Mutating a minibinder against an Actinomycetota UspA domain-containing protein

Target sequence: MLLATLGVPLDPAAMRFAVDAAVEAGRPLVVANVVELPPLPLSVILGYDQLEDAPETAETLAASAELARSLGVRVERLRVRSPRPVAALLEIAGELRPGLLVFGPESGRLSRRARRKAVRAITDNVACLVWLAG

Starting binder: HEELDLENVSLTIIERETDDGNRVTLTLSDDDGQLKVIVDIENGEIVFEPQPEDSEEDKIFEPLFEYAIKILKAIVANQ

Computed backbone of the complex, before any changes:
């Protein structure tokens, strides 16, 4: 099971749905935050300290992982930085081949344009079941 | 010819946290292909993908290894 966001906090319903699905399937949960990495020279990136998740987002990611672990689910956490975060999410989904992708950005935290682009890319390219936070 | 053109390379950083340890994957992509550098932070293990032995690509790994180490140090310093 893959539970993902794009740098914004996870929607609580998406978190619960993904955790419940992982429990029912007896499968690991992967919790991913995928954030844009500006196209910077590598020498600049080495001094860059914004590789951490935003605090509010980090709290929802940790809560999702803690809930899943408390229910006996094996958890992997991914922190992803990419110049093309939606494309990176699709690559991760292609490598993991999850039975379910939960796209979990909390409502109103992504712009409408950003959400629409992400949702279209996911629905057009992901081969598994998709659950979209709304 | 053995040197990557860093202006045409995109970088993806994936930090993976599991019960077995942490790993950092750096993926460098250009028009010709991808090179992955996997660093297991807790175990100090470094793995390159693809791993061609006895090829011209082995000479490319040293600069990428240095970049991977520098990025790893930056990530660790910020945790």
């Amino acid at each position: 099971m893959l539970l993902a966001t794009l740098g914004v906090p996870l929607d609580p319903a998406a978190m619960r749905f993904a955790v419940d699905a992982a429990v029912e399937a007896g499968r690991p949960l992967v919790v991913a935050n995928v954030v844009e990495l500006p196209p910077l020279p590598l020498s600049v990136i080495l001094g860059y300290d914004q590789l951490e998740d935003a605090p509010e987002t980090a709290e929802t990611l940790a809560a999702s992982a803690e809930l899943a672990r408390s229910l006996g689910v094996r958890v992997e956490r991914l922190r992803v930085r990419s110049p093309r975060p939606v494309a990176a999410l699709l690559e991760i989904a292609g490598e993991l081949r999850p039975g379910l992708l939960v796209f979990g950005p909390e409502s109103g935290r992504l712009s409408r344009r950003a959400r629409r682009k992400a949702v279209r890319a996911i629905t057009d390219n992901v081969a598994c079941l998709v659950w979209l936070a709304g | 010819h053995e040197e990557l053109d860093l202006e045409n390379v995109s970088l993806t950083i994936i930090e993976r946290e599991t019960d077995d340890g942490n790993r950092v994957t750096l993926t460098l992509s250009d028009d010709d292909g991808q090179l992955k550098v996997i660093v297991d932070i807790e175990n100090g293990e470094i793995v390159f993908e693809p791993q061609p032995e006895d090829s011209e690509e082995d000479k490319i790994f040293e600069p990428l290894f240095e970049y991977a180490i520098k990025i790893l140090k930056a990530i660790v310093a910020n945790q």

All structures and binding effects here are computed predictions, not measurements.

1. Binder Leu11, in the first strand, rests against target Leu37. Is Leu11→Lys a good or bad idea? Result: Bad; predicted binding drops. The binder can no longer be placed reliably, perhaps because lysine suits this hydrophobic spot poorly. The starting design remains the incumbent, the best so far.

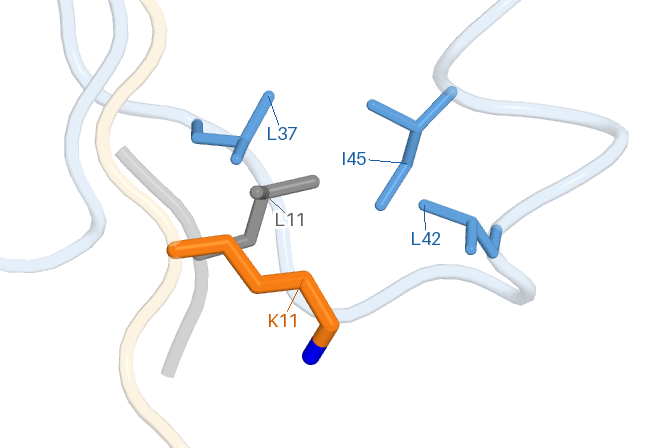
Leu11→Lys near target Leu37, Leu42 and Ile45, with the old side chain gray, the new one orange and target residues blue. The close-ups each come from a single predicted structure, whose polar contacts are dashed; the discussion ignores those that don't recur across predictions.

2. Binder Glu15 meets target Arg79 through packing, a salt bridge and a backbone hydrogen bond. What does Glu15→Pro do to engagement? Result: Probably far weaker engagement. No trustworthy pose emerges. Proline lacks a backbone NH and fits strands badly, so it likely disrupts pairing with the target's strand.

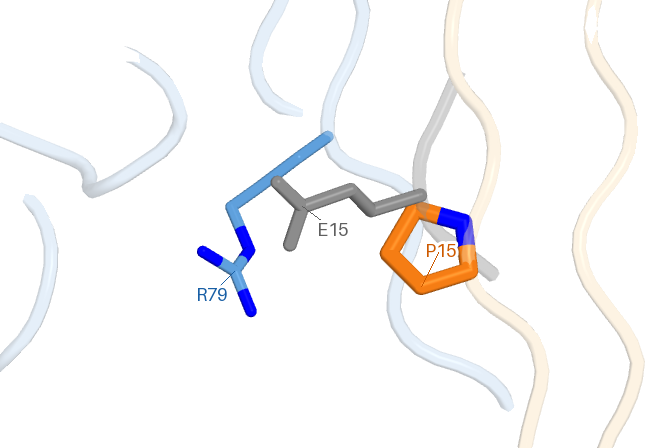
Glu15→Pro beside target Arg79.

3. Binder Arg16 forms a salt bridge with target Glu76 and touches Leu78, while binder Thr18 lies against that glutamate. Do Arg16→Lys and Thr18→Arg reduce affinity? Result: Yes, predicted affinity decreases. The binding arrangement becomes uncertain, and this round cannot separate the two mutations.

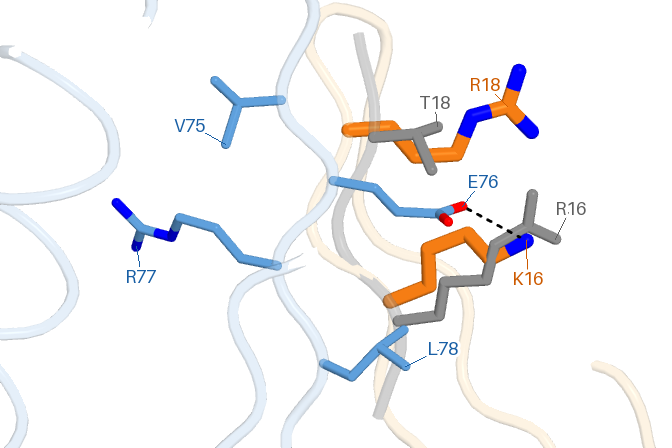
Arg16→Lys and Thr18→Arg near target Glu76, Arg77 and Leu78.

4. Ala74, in the binder's second helix, grazes target Leu46. Is Ala74→Lys an improvement or a regression? Result: Neither; it is predicted to perform on par. The longer side chain packs against Leu46 without evident benefit, and the incumbent stays.

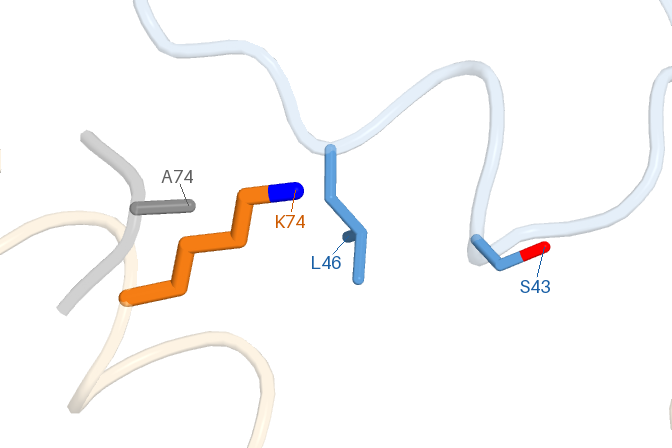
Ala74→Lys near target Ser43 and Leu46, with the old binder overlaid on the new pose.

5. Binder Asn78, in the same helix, lightly brushes target Tyr48 and Asp49. Is Asn78→Ser an upgrade or a downgrade? Result: A sideways move in predicted binding, and not kept. Serine settles against Tyr48, a contact that seems to add little.

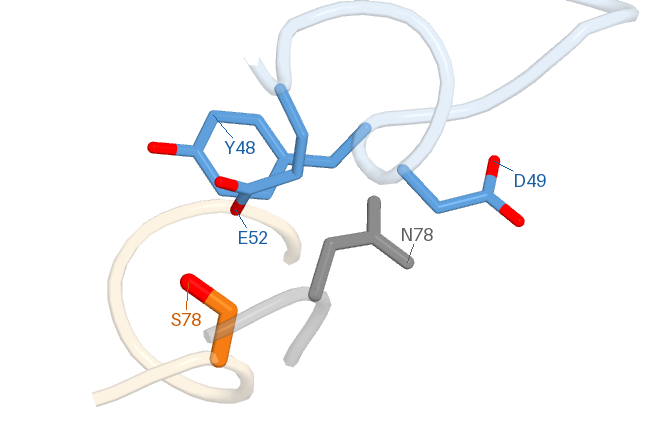
Asn78→Ser near target Tyr48, Asp49 and Glu52.

6. Binder Glu17 lies against target Arg77, and their backbones share a hydrogen bond. How does Glu17→Pro affect recognition? Result: Predicted recognition suffers. The pose is unreliable, again suggesting that proline interrupts strand pairing.

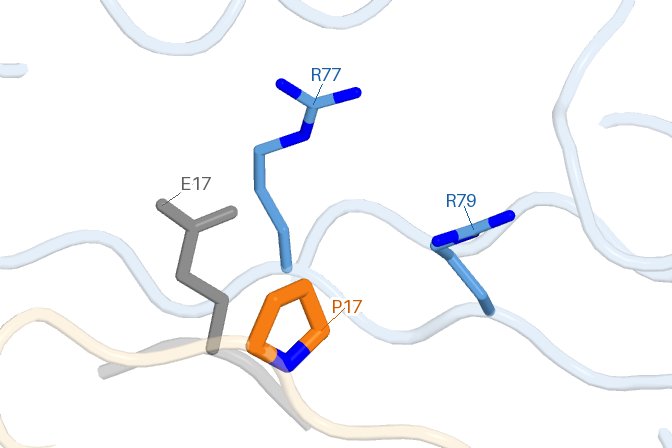
Glu17→Pro near target Arg77 and Arg79.

7. Binder Glu15 holds target Arg79 by both backbone and side chain. Is Glu15→Trp a good or bad idea? Result: Neither, really; predicted binding holds steady and the incumbent stays. Tryptophan keeps the backbone bond and packing without the salt bridge, so the charge pair appears replaceable.

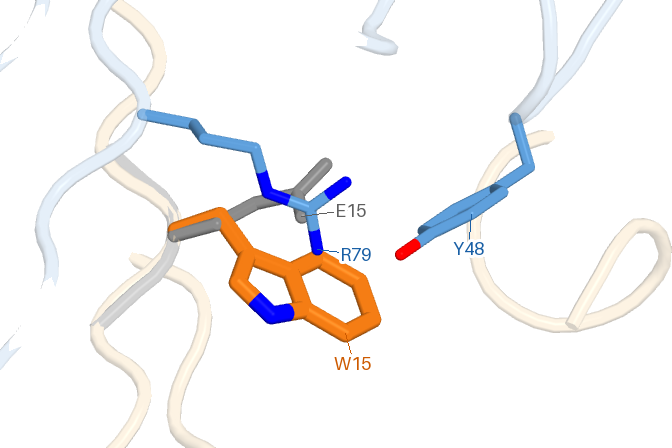
Glu15→Trp near target Tyr48 and Arg79.

8. Binder Leu11 touches target Leu37, while Ile38, in the binder's third strand, has no consistent target contact. What do Leu11→Lys and Ile38→Tyr do to engagement? Result: Probably no change, and neither is kept. Lys11 only skims target Leu37, Arg81, Ser82 and Pro83. Tyr38 makes no lasting contact, but binder Ile71 now meets target Leu42, which may offset the cost of lysine seen in round 1.

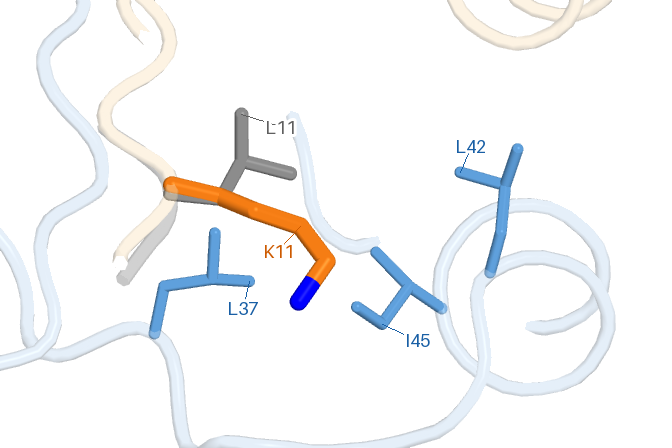
Leu11→Lys near target Leu37, Leu42 and Ile45.

9. Binder Glu17 has packing and a backbone bond with target Arg77. Does Glu17→Gln reduce affinity? Result: No, predicted affinity seems steady, and the incumbent stays. The packing goes but the backbone bond survives, suggesting that the backbone matters more here.

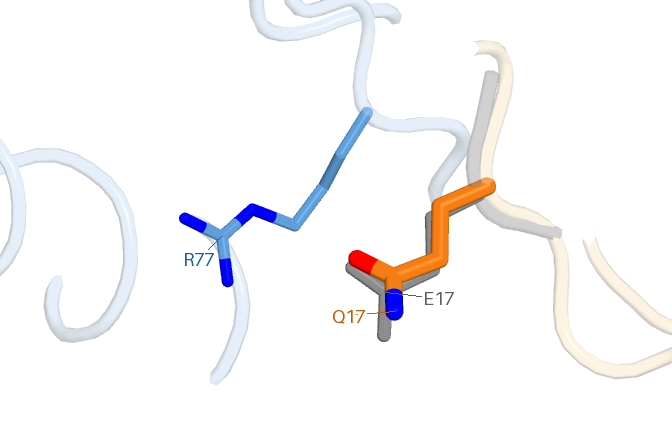
Glu17→Gln beside target Arg77.

10. Binder Ile14 rests on target Val80, and binder Glu15 pairs with target Arg79. Are Ile14→His and Glu15→Lys together an improvement or a regression? Result: A predicted regression. His14 touches target Leu78 and Val80, while Lys15 keeps the backbone bond and packing but puts positive charge beside Arg79. Binder Glu17 gains a salt bridge to that arginine, and binder Arg16 loses Leu78. Charge repulsion or the more polar histidine could be responsible.

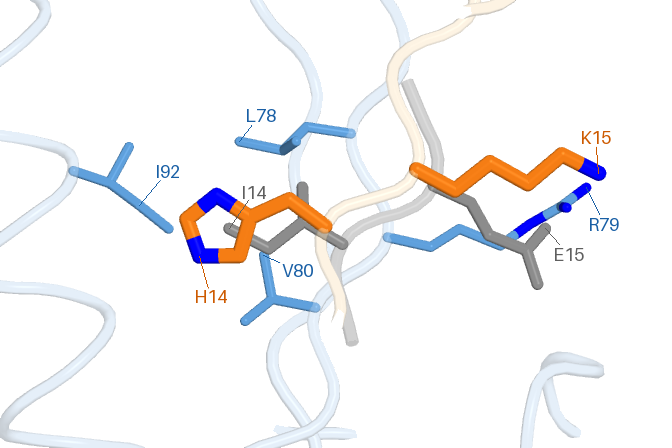
Ile14→His and Glu15→Lys near target Leu78, Arg79 and Val80.

11. Leu6, in the binder's first helix, has no stable target contact. Is Leu6→Lys an upgrade or a downgrade? Result: A predicted upgrade, and the new incumbent. The pose shifts, and Lys6 packs against target Leu42 and bonds to it backbone to backbone. Binder Val9 gains a backbone bond to target Leu40 and packing with Leu42 and Ile45. The benefit plausibly comes from this extended interface.

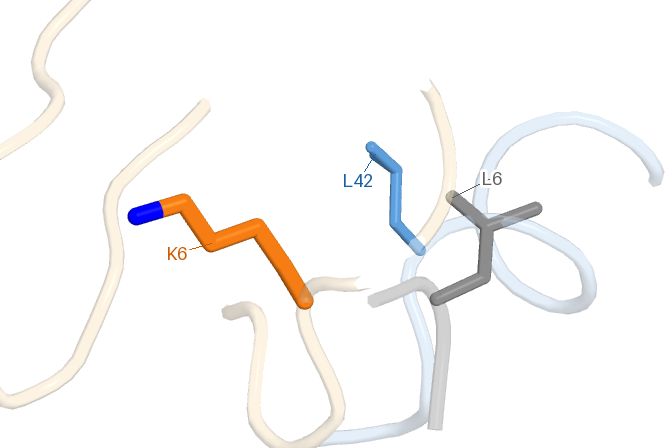
Leu6→Lys near target Leu42, with the old binder overlaid on the new pose.

12. Binder Glu7, in a loop, grazes target Leu40 and Pro41, and binder Glu15 still pairs with target Arg79. How do Glu7→Lys and Glu15→Leu affect recognition? Result: Predicted recognition improves, and both join the incumbent. Lys7 grazes the same residues. Leu15 gives up the salt bridge, keeps its other Arg79 contacts and reaches target Leu51. Binder Asp5 gains hydrogen bonds to target Ser43, binder Ile13 meets target Gln50, and binder Val9 loses target Ile45. Hydrophobic packing may help, though this round isolates neither mutation.

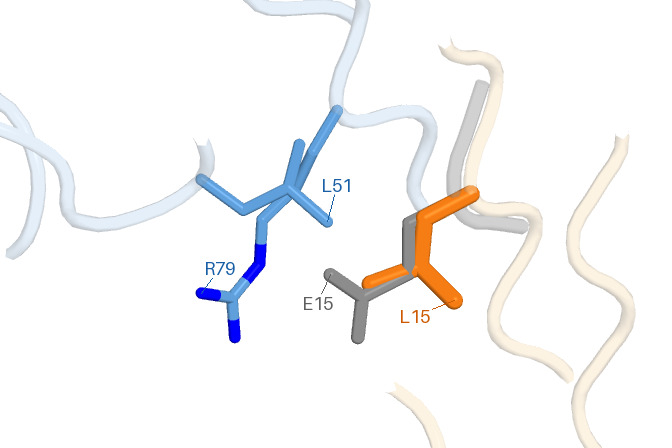
Glu15→Leu near target Leu51 and Arg79.

13. Lys70, in the binder's second helix, makes no regular target contact. Is Lys70→Glu a good or bad idea? Result: Bad; predicted binding drops. Binder Glu70, Tyr67 and Ile71 meet target Leu42, and binder Asn78 meets target Asp49. However, binder Val9 loses target Leu40 and Leu42, and binder Ser10 loses target Pro83. The new helix contacts apparently fail to cover those losses.

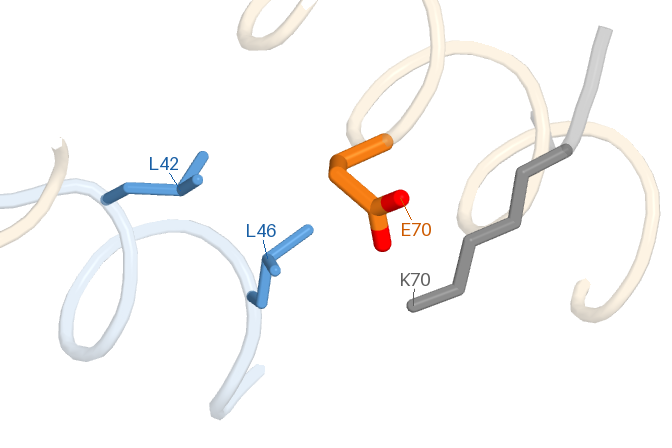
Lys70→Glu near target Leu42 and Leu46, with the old binder overlaid on the new pose.

14. Binder Arg16 forms a salt bridge with target Glu76 and leans on Leu78. What does Arg16→Lys alone do to engagement? Result: Probably stronger engagement, making this the incumbent. Lysine keeps both contacts, so they do not explain the gain. Suspicion for round 3 shifts toward Thr18→Arg, although the surrounding design has since changed.

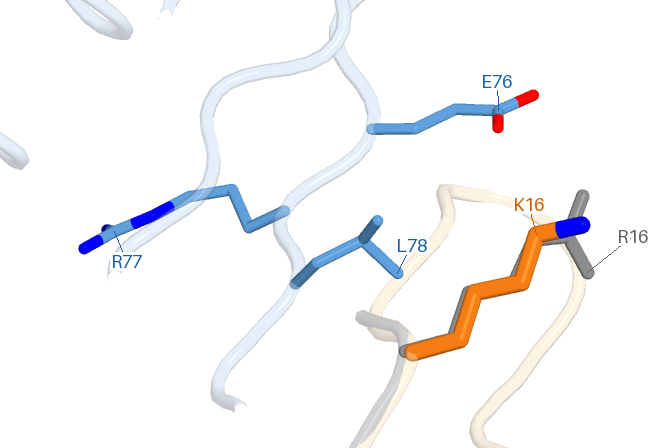
Arg16→Lys near target Glu76, Arg77 and Leu78.

15. Glu3, in the binder's first helix, lies away from the interface. Does Glu3→Asp reduce affinity? Result: No, predicted affinity seems steady, and the incumbent stays. Aspartate keeps the charge and likewise finds no target partner.

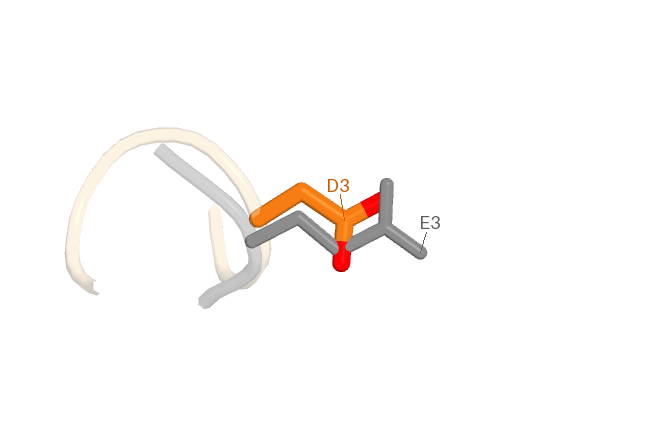
Glu3→Asp, with no target residue close enough to draw.

16. In the incumbent, binder Lys6 no longer touches the target consistently. Is the reversal Lys6→Leu an improvement or a regression? Result: A large predicted regression. Leucine packs against target Leu42, but binder Tyr67 loses its hydrogen bond to the backbone of target Gln50. Lysine may therefore act indirectly, by influencing how the binder sits.

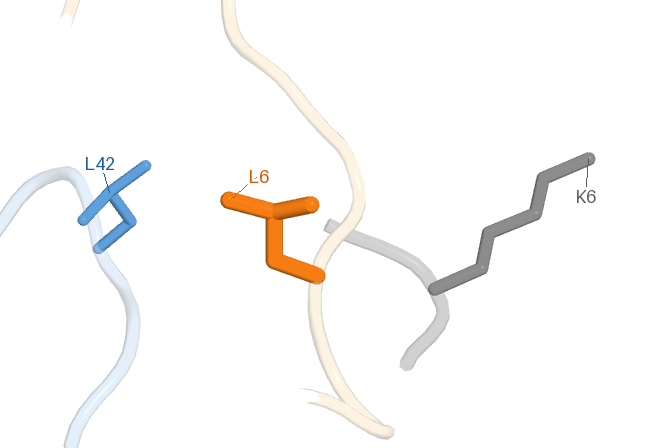
Lys6→Leu near target Leu42, with the old binder overlaid on the new pose.

17. Binder Leu15 touches target Leu51 and Arg79 and bonds to the latter's backbone. Is Leu15→Glu an upgrade or a downgrade? Result: A large predicted downgrade. The salt bridge returns, but the Leu51 contact goes. Binder Asp5 and Val9 lose target Ser43 and Leu42, respectively, while binder Lys16 and Tyr67 gain packing with target Glu76 and Leu42. This reversal isolates Leu15 as valuable, probably for its hydrophobic fit.

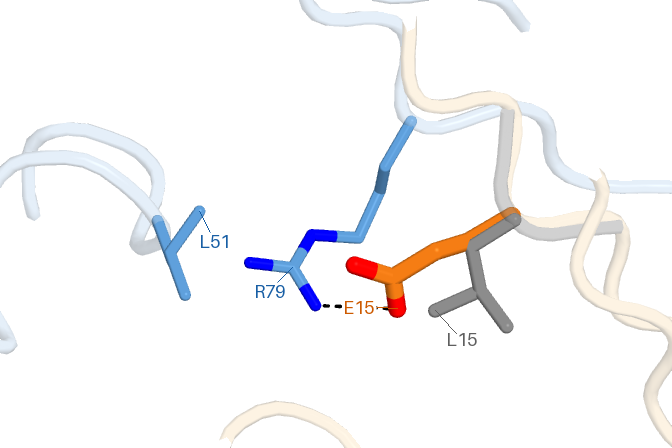
Leu15→Glu near target Leu51 and Arg79.

18. Binder Leu11 now sits against target Leu37 and Ile45, while Ile69, in the binder's second helix, has no persistent target contact. How do Leu11→Lys and Ile69→Lys affect recognition? Result: Predicted recognition suffers greatly. Lys11 merely brushes target Arg81, Ser82 and Pro83, and Lys69 finds no target partner. Binder Asp5 and Asn8 lose contacts with target Ser43 and Pro39, although binder Val9 and Thr12 gain target Pro39 and Ser82. Lost hydrophobic packing is a likely cause, but Lys69 might also unsettle the binder's fold.

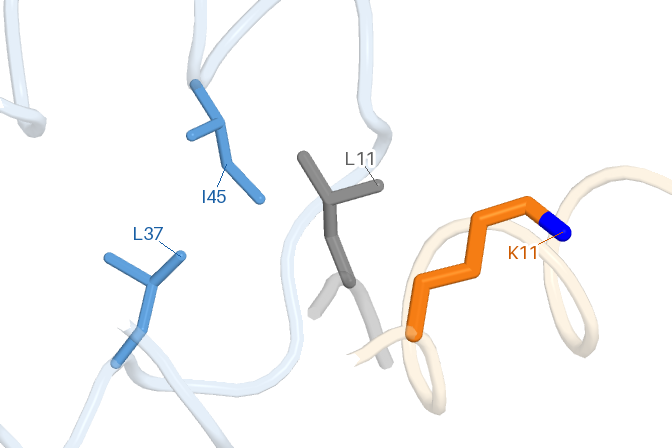
Leu11→Lys near target Leu37 and Ile45.

19. Binder Asp20, in a loop, forms a salt bridge with target Arg74. Is Asp20→Glu a good or bad idea? Result: Neither; predicted binding holds steady and the incumbent stays. The bridge persists, so either length of acidic side chain seems to serve.

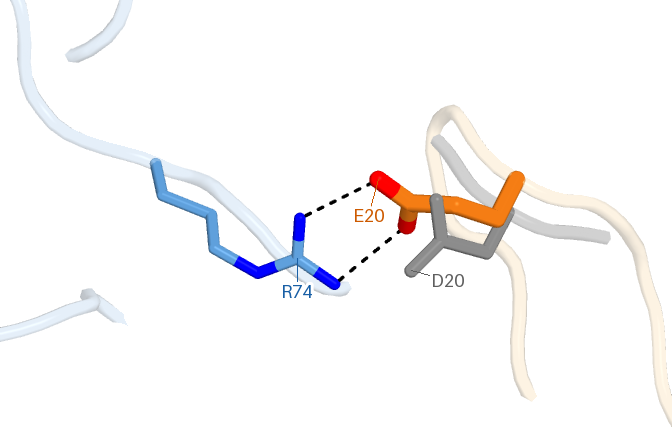
Asp20→Glu beside target Arg74.

The best design, from round 14, carries Leu6→Lys, Glu7→Lys, Glu15→Leu and Arg16→Lys. Its interface is modelled with confidence, and its predicted binding is far better than the starting design's.

Final binder: HEELDKKNVSLTIILKETDDGNRVTLTLSDDDGQLKVIVDIENGEIVFEPQPEDSEEDKIFEPLFEYAIKILKAIVANQ

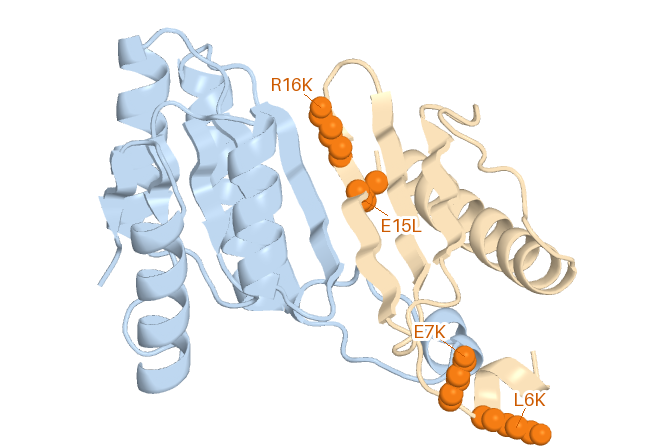
The final complex, with the target pale blue, the binder pale orange and the mutated side chains as orange spheres.

The predictions favor a binder strand that pairs with the target's, with backbone bonds from binder positions 13, 15 and 17 to target Arg81, Arg79 and Arg77. Along it they favor hydrophobic side chains: binder Leu11 against target Leu37 and Ile45, Ile13 and Leu15 against target Leu51, and Ile14 against target Val80. Further along, charges complement each other, with lysine preferred over arginine at binder position 16, facing target Glu76, and either acid at 20, facing target Arg74.

They also favor a second foothold on target residues 39 to 43, held by binder Asp5, Asn8 and Val9, along with lysine at binder position 6. Binder Tyr67 adds hydrogen bonds to the backbone of target Tyr48 and Gln50. The predictions argue against proline at binder positions 15 and 17, returning to Leu6 or Glu15, glutamate at 70 and, in most settings tried, lysine at 11. Binder His14, Lys15, Arg18 and Lys69 are suspect, but were tried only in paired mutations.